Questions and Answers on a Nanobody for a Bacterial RNA Polymerase Domain

The target is the DNA-directed RNA polymerase subunit alpha C-terminal domain-containing protein from Bacteroides fragilis.

Target sequence: MTLEQADEDIPWLTVKLLSLNLLTELNLETRIKNCLRTLGIITVEDLLRYIKRGGGMRCLSGSRNFGAKSCKTLILELEKIGVMDSDGDSQLFKYIE

Starting nanobody sequence: QVQLVESGGGLVQAGGSLRLSCAASGSISNYNIMGWYRQAPGKERELVAAILSGGSTHYADSVKGRFTISRDNAKNTVYLQMNSLKPEDTAVYYCNFERVSLVGGPLSSTDYWGKGTPVTVSS

A model of the two together, with the target as the first chain:
Amino acid sequence: MTLEQADEDIPWLTVKLLSLNLLTELNLETRIKNCLRTLGIITVEDLLRYIKRGGGMRCLSGSRNFGAKSCKTLILELEKIGVMDSDGDSQLFKYIE
Amino acid sequence: QVQLVESGGGLVQAGGSLRLSCAASGSISNYNIMGWYRQAPGKERELVAAILSGGSTHYADSVKGRFTISRDNAKNTVYLQMNSLKPEDTAVYYCNFERVSLVGGPLSSTDYWGKGTPVTVSS
Repeated sequence: MTLEQADEDIPWLTVKLLSLNLLTELNLETRIKNCLRTLGIITVEDLLRYIKRGGGMRCLSGSRNFGAKSCKTLILELEKIGVMDSDGDSQLFKYIE
Repeated sequence: QVQLVESGGGLVQAGGSLRLSCAASGSISNYNIMGWYRQAPGKERELVAAILSGGSTHYADSVKGRFTISRDNAKNTVYLQMNSLKPEDTAVYYCNFERVSLVGGPLSSTDYWGKGTPVTVSS
């Protein structure tokens, strides 16, 4: 699957945000990074796709002992960079298949 | 600082194919956006295709369905397969790697460019 059908209307700033490496660019605990890595989640795009397909942020906590505190921490860091709001929703989801 | 060397350009008849290569002097996994731009005489440089570090791809409308961007991390090389070439695709094609970062506050990026490889599509 490619982004070519989804990304022709994407602002270039949005493409840059989607490309960010969560594991290097966010101030996340090693435990959170390891959980994301195990799920194959490296970029913002990877994370948002996983969340969208799993029906919400809570899909992370159900499958990996990724508890409510970890979800809250992740939402906070994503909010700081403009990727998510405090409720875990994102304007970027409309660019995710 | 990465050095980028393009190859594979040349003269081809309309309907033909070419494969461009961009060999990087270091690991391409260090870059967020890797892609191809082109510039025809008298025109501004335009995005042709890009591949993100996560594997997602972007294409200009004018090349969708005809061009395919890909990468080989082991060879530190990015490719542009160009099929069904048209005279309008005639341009110098440039490889561009972009590192995107939050270091120093707001979102910023640094671009690295190759010297370009000319492509001429004759009718």

No measured affinities stand behind the outcomes below; they and the structures alike are computed predictions.

Variant 1. Problem: The starting design is the baseline. Its Ile33, in CDR1, packs against the target's Trp12, Val15, Lys16 and Ser19. If we introduced I33V, should we expect the binder to improve? Solution: No, expect no meaningful change in predicted binding, and the baseline stays as it is. The model offers no trustworthy placement for Val33, so its new contacts cannot be read. Valine is only slightly smaller than isoleucine and just as greasy, which probably explains why the swap is tolerated.

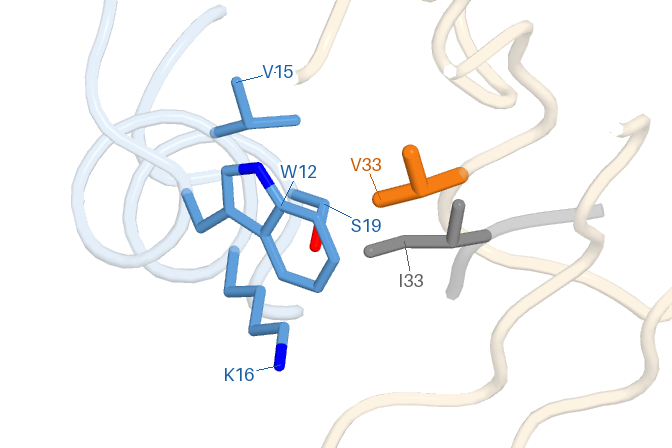
Close-up of I33V, with the old side chain in gray, the new one in orange and the target's Trp12, Val15, Lys16 and Ser19 in blue. Dashes in these pictures mark polar contacts in a single prediction; the text follows the consensus of the predictions, so the two can differ.

Variant 2. Problem: Ser109, in CDR3, hydrogen-bonds to the target's Lys16. Judge the S109N variant: does predicted binding to the target drop? Solution: No, it holds steady, and the baseline is kept. Asn109 makes only light contact with Lys16, and the binder's Val100 no longer packs on the target's Leu20. Asparagine is still small and polar, like serine, which may be why these losses cost so little in the prediction.

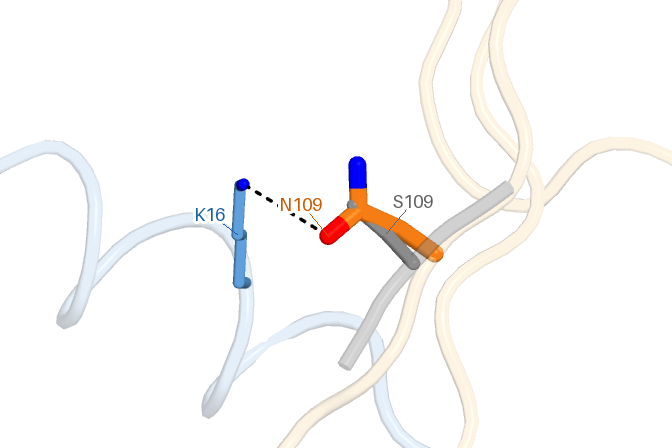
Close-up of S109N, with the target's Lys16 drawn.

Variant 3. Problem: Back at Ile33, the baseline side chain still rests on the target's Trp12, Val15, Lys16 and Ser19. Is the I33S variant a poorer predicted binder of the target than the baseline? Solution: Yes, a poorer binder by prediction, so the edit is dropped. The modelled position of Ser33 is too uncertain to interpret. Serine is small and polar, and it likely gives up the greasy surface that isoleucine and valine both bring to Trp12 and Val15.

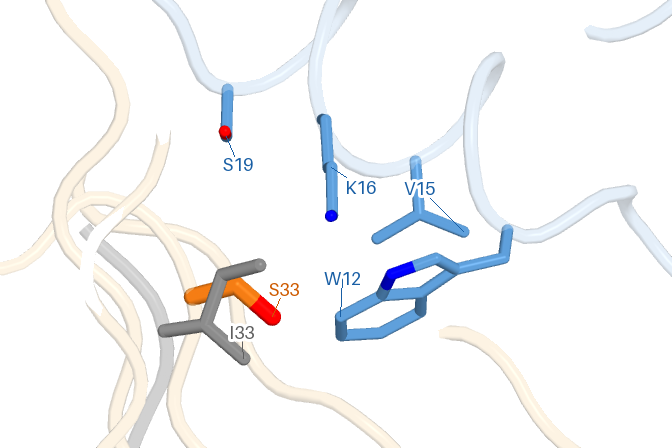
Close-up of I33S, with the target's Trp12, Val15, Lys16 and Ser19 drawn.

Variant 4. Problem: His58, in CDR2, packs on the target's Ile10. Determine whether the H58N variant is predicted to retain, exceed or fall short of the baseline's binding. Solution: It falls short of it, and the baseline is unchanged. No reliable pose emerges for Asn58. Asparagine is polar and lacks histidine's aromatic ring, so it is probably a weaker partner for a greasy isoleucine.

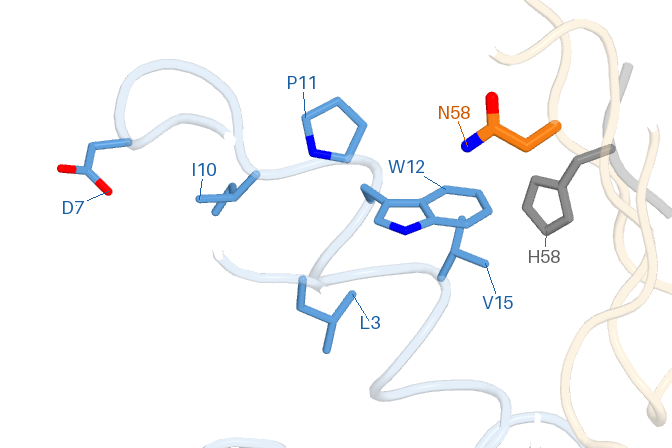
Close-up of H58N, with the target's Leu3, Asp7, Ile10, Pro11, Trp12 and Val15 drawn.

Variant 5. Problem: Tyr59, next door in CDR2, has no lasting contact with the target. Choose one label for the predicted effect of Y59F: beneficial, detrimental or neutral. Solution: Neutral, so the baseline carries on without it. Phe59 does no more than brush the target's Asp9. The edit removes a hydroxyl group that was not engaging the target, which fits the lack of any real change.

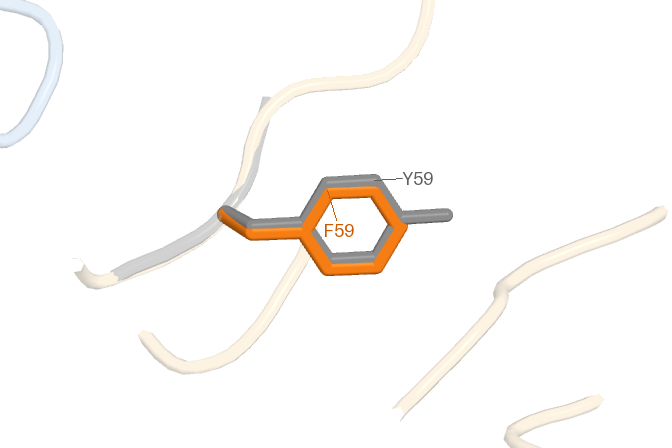
Close-up of Y59F, with the old binder laid onto the new pose and no target residue close enough to be drawn.

Variant 6. Problem: Leu107, in CDR3, packs on the target's Leu17 and Leu20. If we introduced L107Y, should we expect the binder to improve? Solution: No, expect a decline in predicted binding; the baseline keeps its leucine. Where Tyr107 would sit is unclear from the model. Tyrosine is bulkier than leucine and carries a polar hydroxyl, and either trait could suit this leucine-lined spot badly.

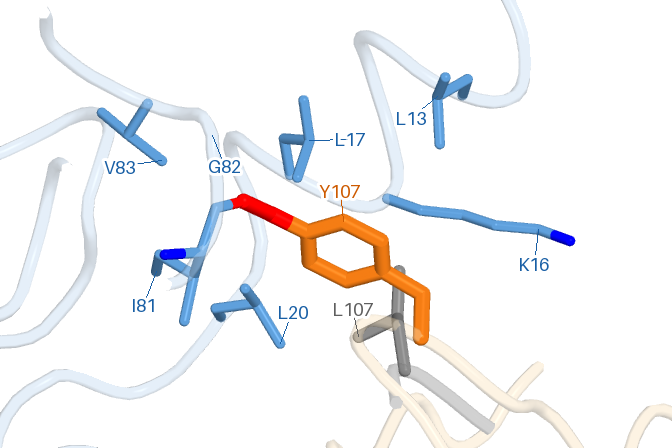
Close-up of L107Y, with the target's Leu13, Lys16, Leu17, Leu20, Ile81, Gly82 and Val83 drawn.

Variant 7. Problem: Leu102, in CDR3, packs on the target's Leu20, Glu25 and Ile81, while its backbone hydrogen-bonds to Glu25. Judge the L102G variant: does predicted binding to the target drop? Solution: Yes, it drops, and the edit is not carried forward. The prediction does not place Gly102 with any confidence. Glycine has no side chain to set against Leu20 and Ile81, so the loss of greasy contact is the likely cause.

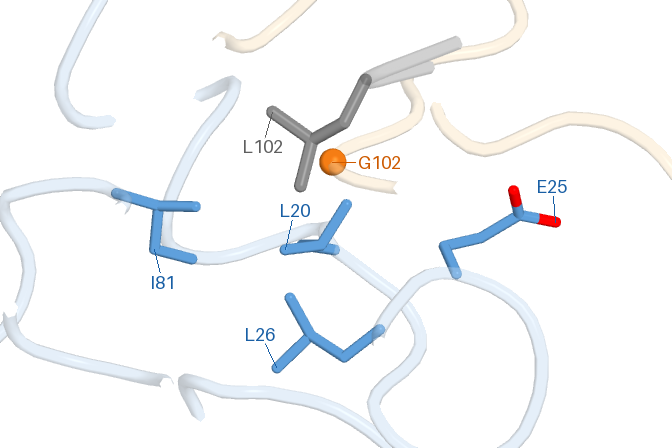
Close-up of L102G, with the target's Leu20, Glu25, Leu26 and Ile81 drawn.

Variant 8. Problem: Val100, in CDR3, packs on the target's Lys16 and Leu20. Is the V100D variant a poorer predicted binder of the target than the baseline? Solution: Yes, a poorer binder in the prediction, and valine stays. Asp100 has no dependable modelled position. Its negative charge might have been expected to suit Lys16, but it is a poor match for Leu20, and that loss of greasy contact probably weighs more.

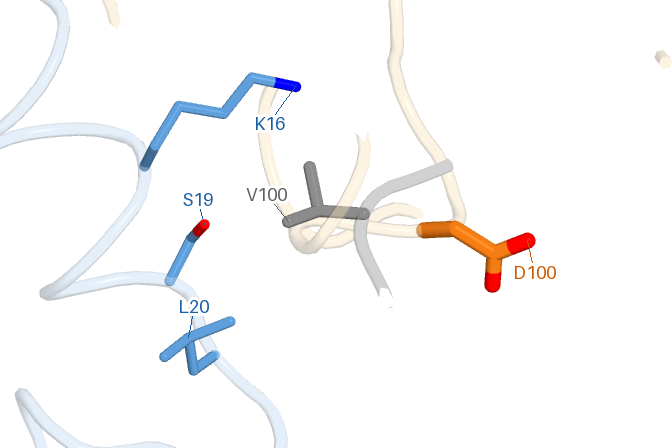
Close-up of V100D, with the target's Lys16, Ser19 and Leu20 drawn.

Variant 9. Problem: Asp111, near the end of CDR3, has no steady contact with the target. Determine whether the D111N variant is predicted to retain, exceed or fall short of the baseline's binding. Solution: It exceeds it, and the design with Asn111 becomes the new baseline. Asn111 has no steady contact with the target either. The edit removes a negative charge at similar size, but the contacts do not explain the predicted gain.

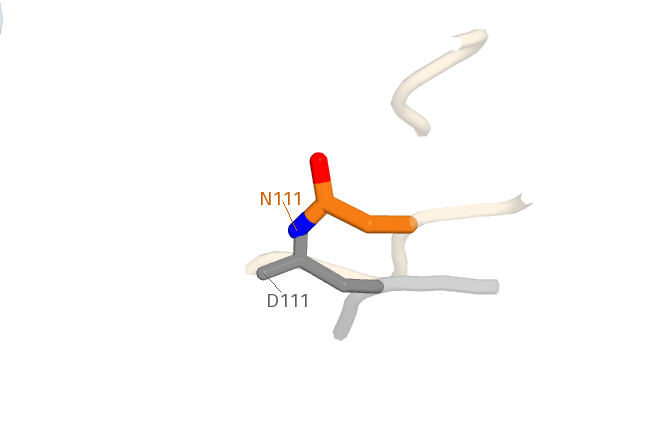
Close-up of D111N, with no target residue close enough to be drawn.

Variant 10. Problem: In the baseline, which now carries Asn111, the CDR3 residue Ser101 hydrogen-bonds to the target's Glu25. Choose one label for the predicted effect of S101Y: beneficial, detrimental or neutral. Solution: Beneficial, so Tyr101 joins Asn111 in the baseline. The new side chain touches the target's Leu20 and Glu25 only lightly. Tyrosine's larger aromatic surface may help beside Leu20, though such slight contacts make this a tentative explanation.

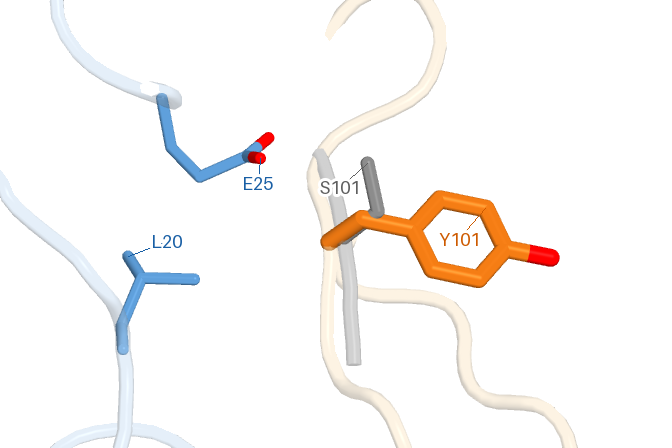
Close-up of S101Y, with the target's Leu20 and Glu25 drawn.

Variant 11. Problem: Ser53, in CDR2, lies lightly against the target's Ser19 and Thr43. If we introduced S53D, should we expect the binder to improve? Solution: No, expect a decline in predicted binding; the baseline remains the design with Asn111 and Tyr101. Asp53 has no lasting contact, and the whole pose shifts. The binder's Glu98 gains packing on the target's Lys16, but Asn32 loses its packing on Ser19 and Ile33 loses Trp12. The added charge probably finds no opposite partner near Ser19 and Thr43.

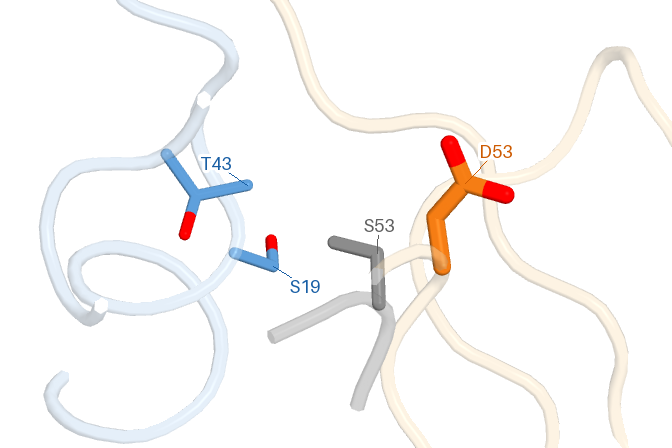
Close-up of S53D, with the target's Ser19 and Thr43 drawn.

Variant 12. Problem: In the current baseline, Leu107 of CDR3 packs on the target's Lys16, Leu17 and Leu20. Judge the L107W variant: does predicted binding to the target drop? Solution: Yes, it drops, and by a wide margin, so leucine is retained. The model cannot settle on a pose for Trp107. Tryptophan is greasy but far larger than leucine, which suggests that bulk is a problem here, as it may also have been for tyrosine.

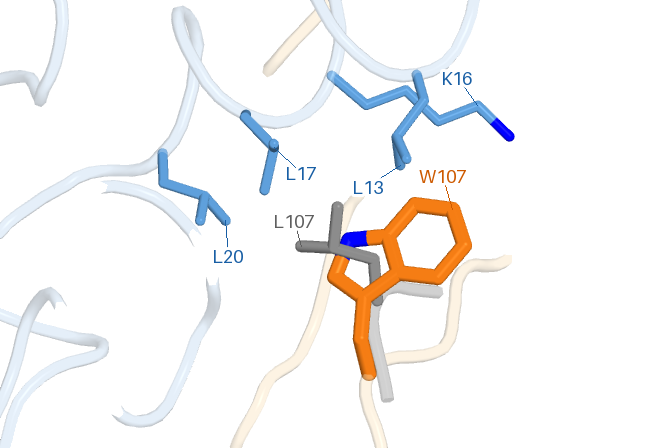
Close-up of L107W, with the target's Leu13, Lys16, Leu17 and Leu20 drawn.

Variant 13. Problem: Asn32, in CDR1, packs on the target's Ser19, and its side chain hydrogen-bonds to that residue's backbone. Is the N32M variant a poorer predicted binder of the target than the baseline? Solution: Yes, a poorer binder as modelled, and the baseline does not change. Met32 has no steady contact. Elsewhere in the binder, Tyr31 gains packing on the target's Ile42 and Leu52 on Glu45, while Ser109 loses its hydrogen bond to Lys16. Methionine's side chain is not suited to replacing asparagine's polar bond, the likeliest reason for the decline.

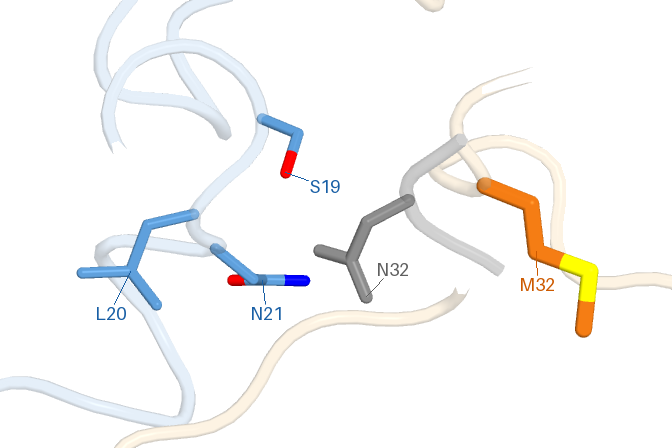
Close-up of N32M, with the target's Ser19, Leu20 and Asn21 drawn.

Variant 14. Problem: Ser56, in CDR2, hydrogen-bonds to the target's Glu45. Determine whether the S56Q variant is predicted to retain, exceed or fall short of the baseline's binding. Solution: It falls far short of it, and serine stays. Gln56 packs on Glu45, but the hydrogen bond is gone. The binder's His58 gains packing on the target's Trp12, while Leu102 loses packing on Glu25 and Ser109 its hydrogen bond to Lys16. Glutamine is also polar, so its greater size is the more likely trouble.

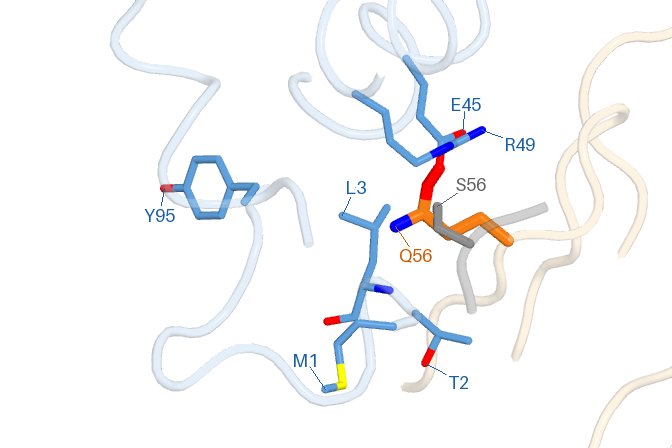
Close-up of S56Q, with the target's Met1, Thr2, Leu3, Glu45, Arg49 and Tyr95 drawn.

Variant 15. Problem: Pro106, in CDR3, has no steady contact with the target but sits directly before Leu107. Choose one label for the predicted effect of P106S: beneficial, detrimental or neutral. Solution: Beneficial, and the baseline now carries Asn111, Tyr101 and Ser106. Ser106 itself still has no steady contact. Its neighbor Leu107, however, gains packing on the target's Leu13, so the benefit may be indirect, through a little more greasy contact.

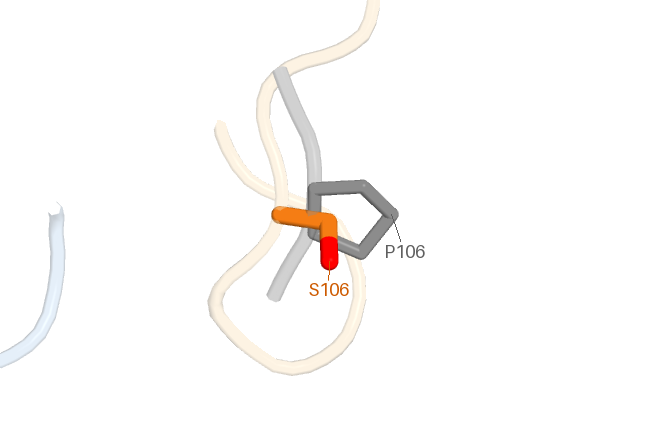
Close-up of P106S, with no target residue close enough to be drawn.

Variant 16. Problem: His58, in CDR2, still packs on the target's Ile10 in the updated baseline. If we introduced H58F, should we expect the binder to improve? Solution: No, expect no meaningful change in predicted binding; histidine stays. Phe58 packs on Ile10 and also Val15. In the binder, Tyr37 gains Trp12, and Ser56 gains a backbone hydrogen bond to Glu45 and a side-chain one to Arg49. Against that, Ile33 loses Trp12, Leu52 loses Val15 and Leu107 loses Leu13. Phenylalanine keeps an aromatic ring at this position, and the gains and losses may roughly cancel.

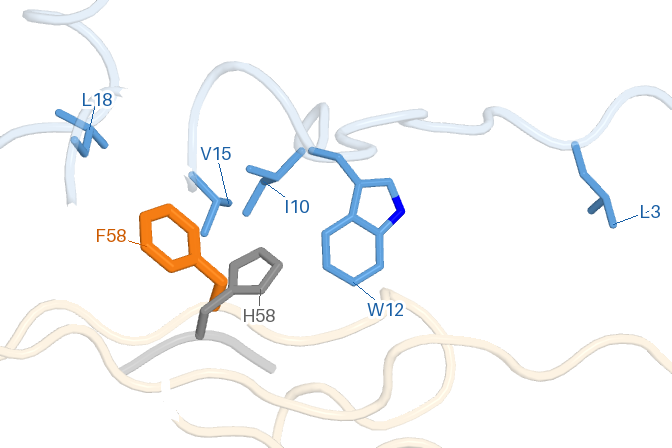
Close-up of H58F, with the target's Leu3, Ile10, Trp12, Val15 and Leu18 drawn.

The best design overall is the baseline left standing, which combines D111N, S101Y and P106S. It is predicted to be a far better binder than the starting design.

Final nanobody sequence: QVQLVESGGGLVQAGGSLRLSCAASGSISNYNIMGWYRQAPGKERELVAAILSGGSTHYADSVKGRFTISRDNAKNTVYLQMNSLKPEDTAVYYCNFERVYLVGGSLSSTNYWGKGTPVTVSS

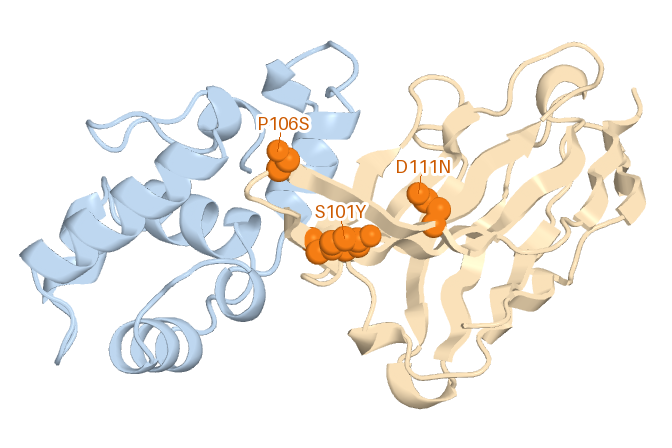
The whole final complex, with the target in pale blue, the binder in pale orange and the side chains that differ from the start as orange spheres.

What does this target want from a binder? The predictions favor greasy side chains of the right size along its helix from Trp12 to Leu20. At binder position 33, isoleucine or valine serves and serine does not. Position 107 favors leucine over the bulkier tyrosine and tryptophan. Position 100 favors valine over a charged aspartate, and position 102 favors leucine over bare glycine. Position 58 appears to want an aromatic ring facing Ile10: histidine and phenylalanine come out level, and asparagine worse.

Small polar side chains matter at the edges. Asn32 bonds to the backbone of Ser19, and Ser56 bonds to Glu45; replacing either with a longer side chain is predicted to hurt, severely so at position 56. Position 109 is more forgiving, since asparagine does as well as serine. Glu98 forms a modelled salt bridge with Lys16 that seems worth keeping, though no variant tests it.

The predictions advise against adding a negative charge at position 53 or 100, extra bulk at 56 or 107, and loss of greasy surface at 33 or 102. Tyrosine at 101, serine at 106 and asparagine at 111 are each favored, but the contacts explain the first two only tentatively and the third not at all.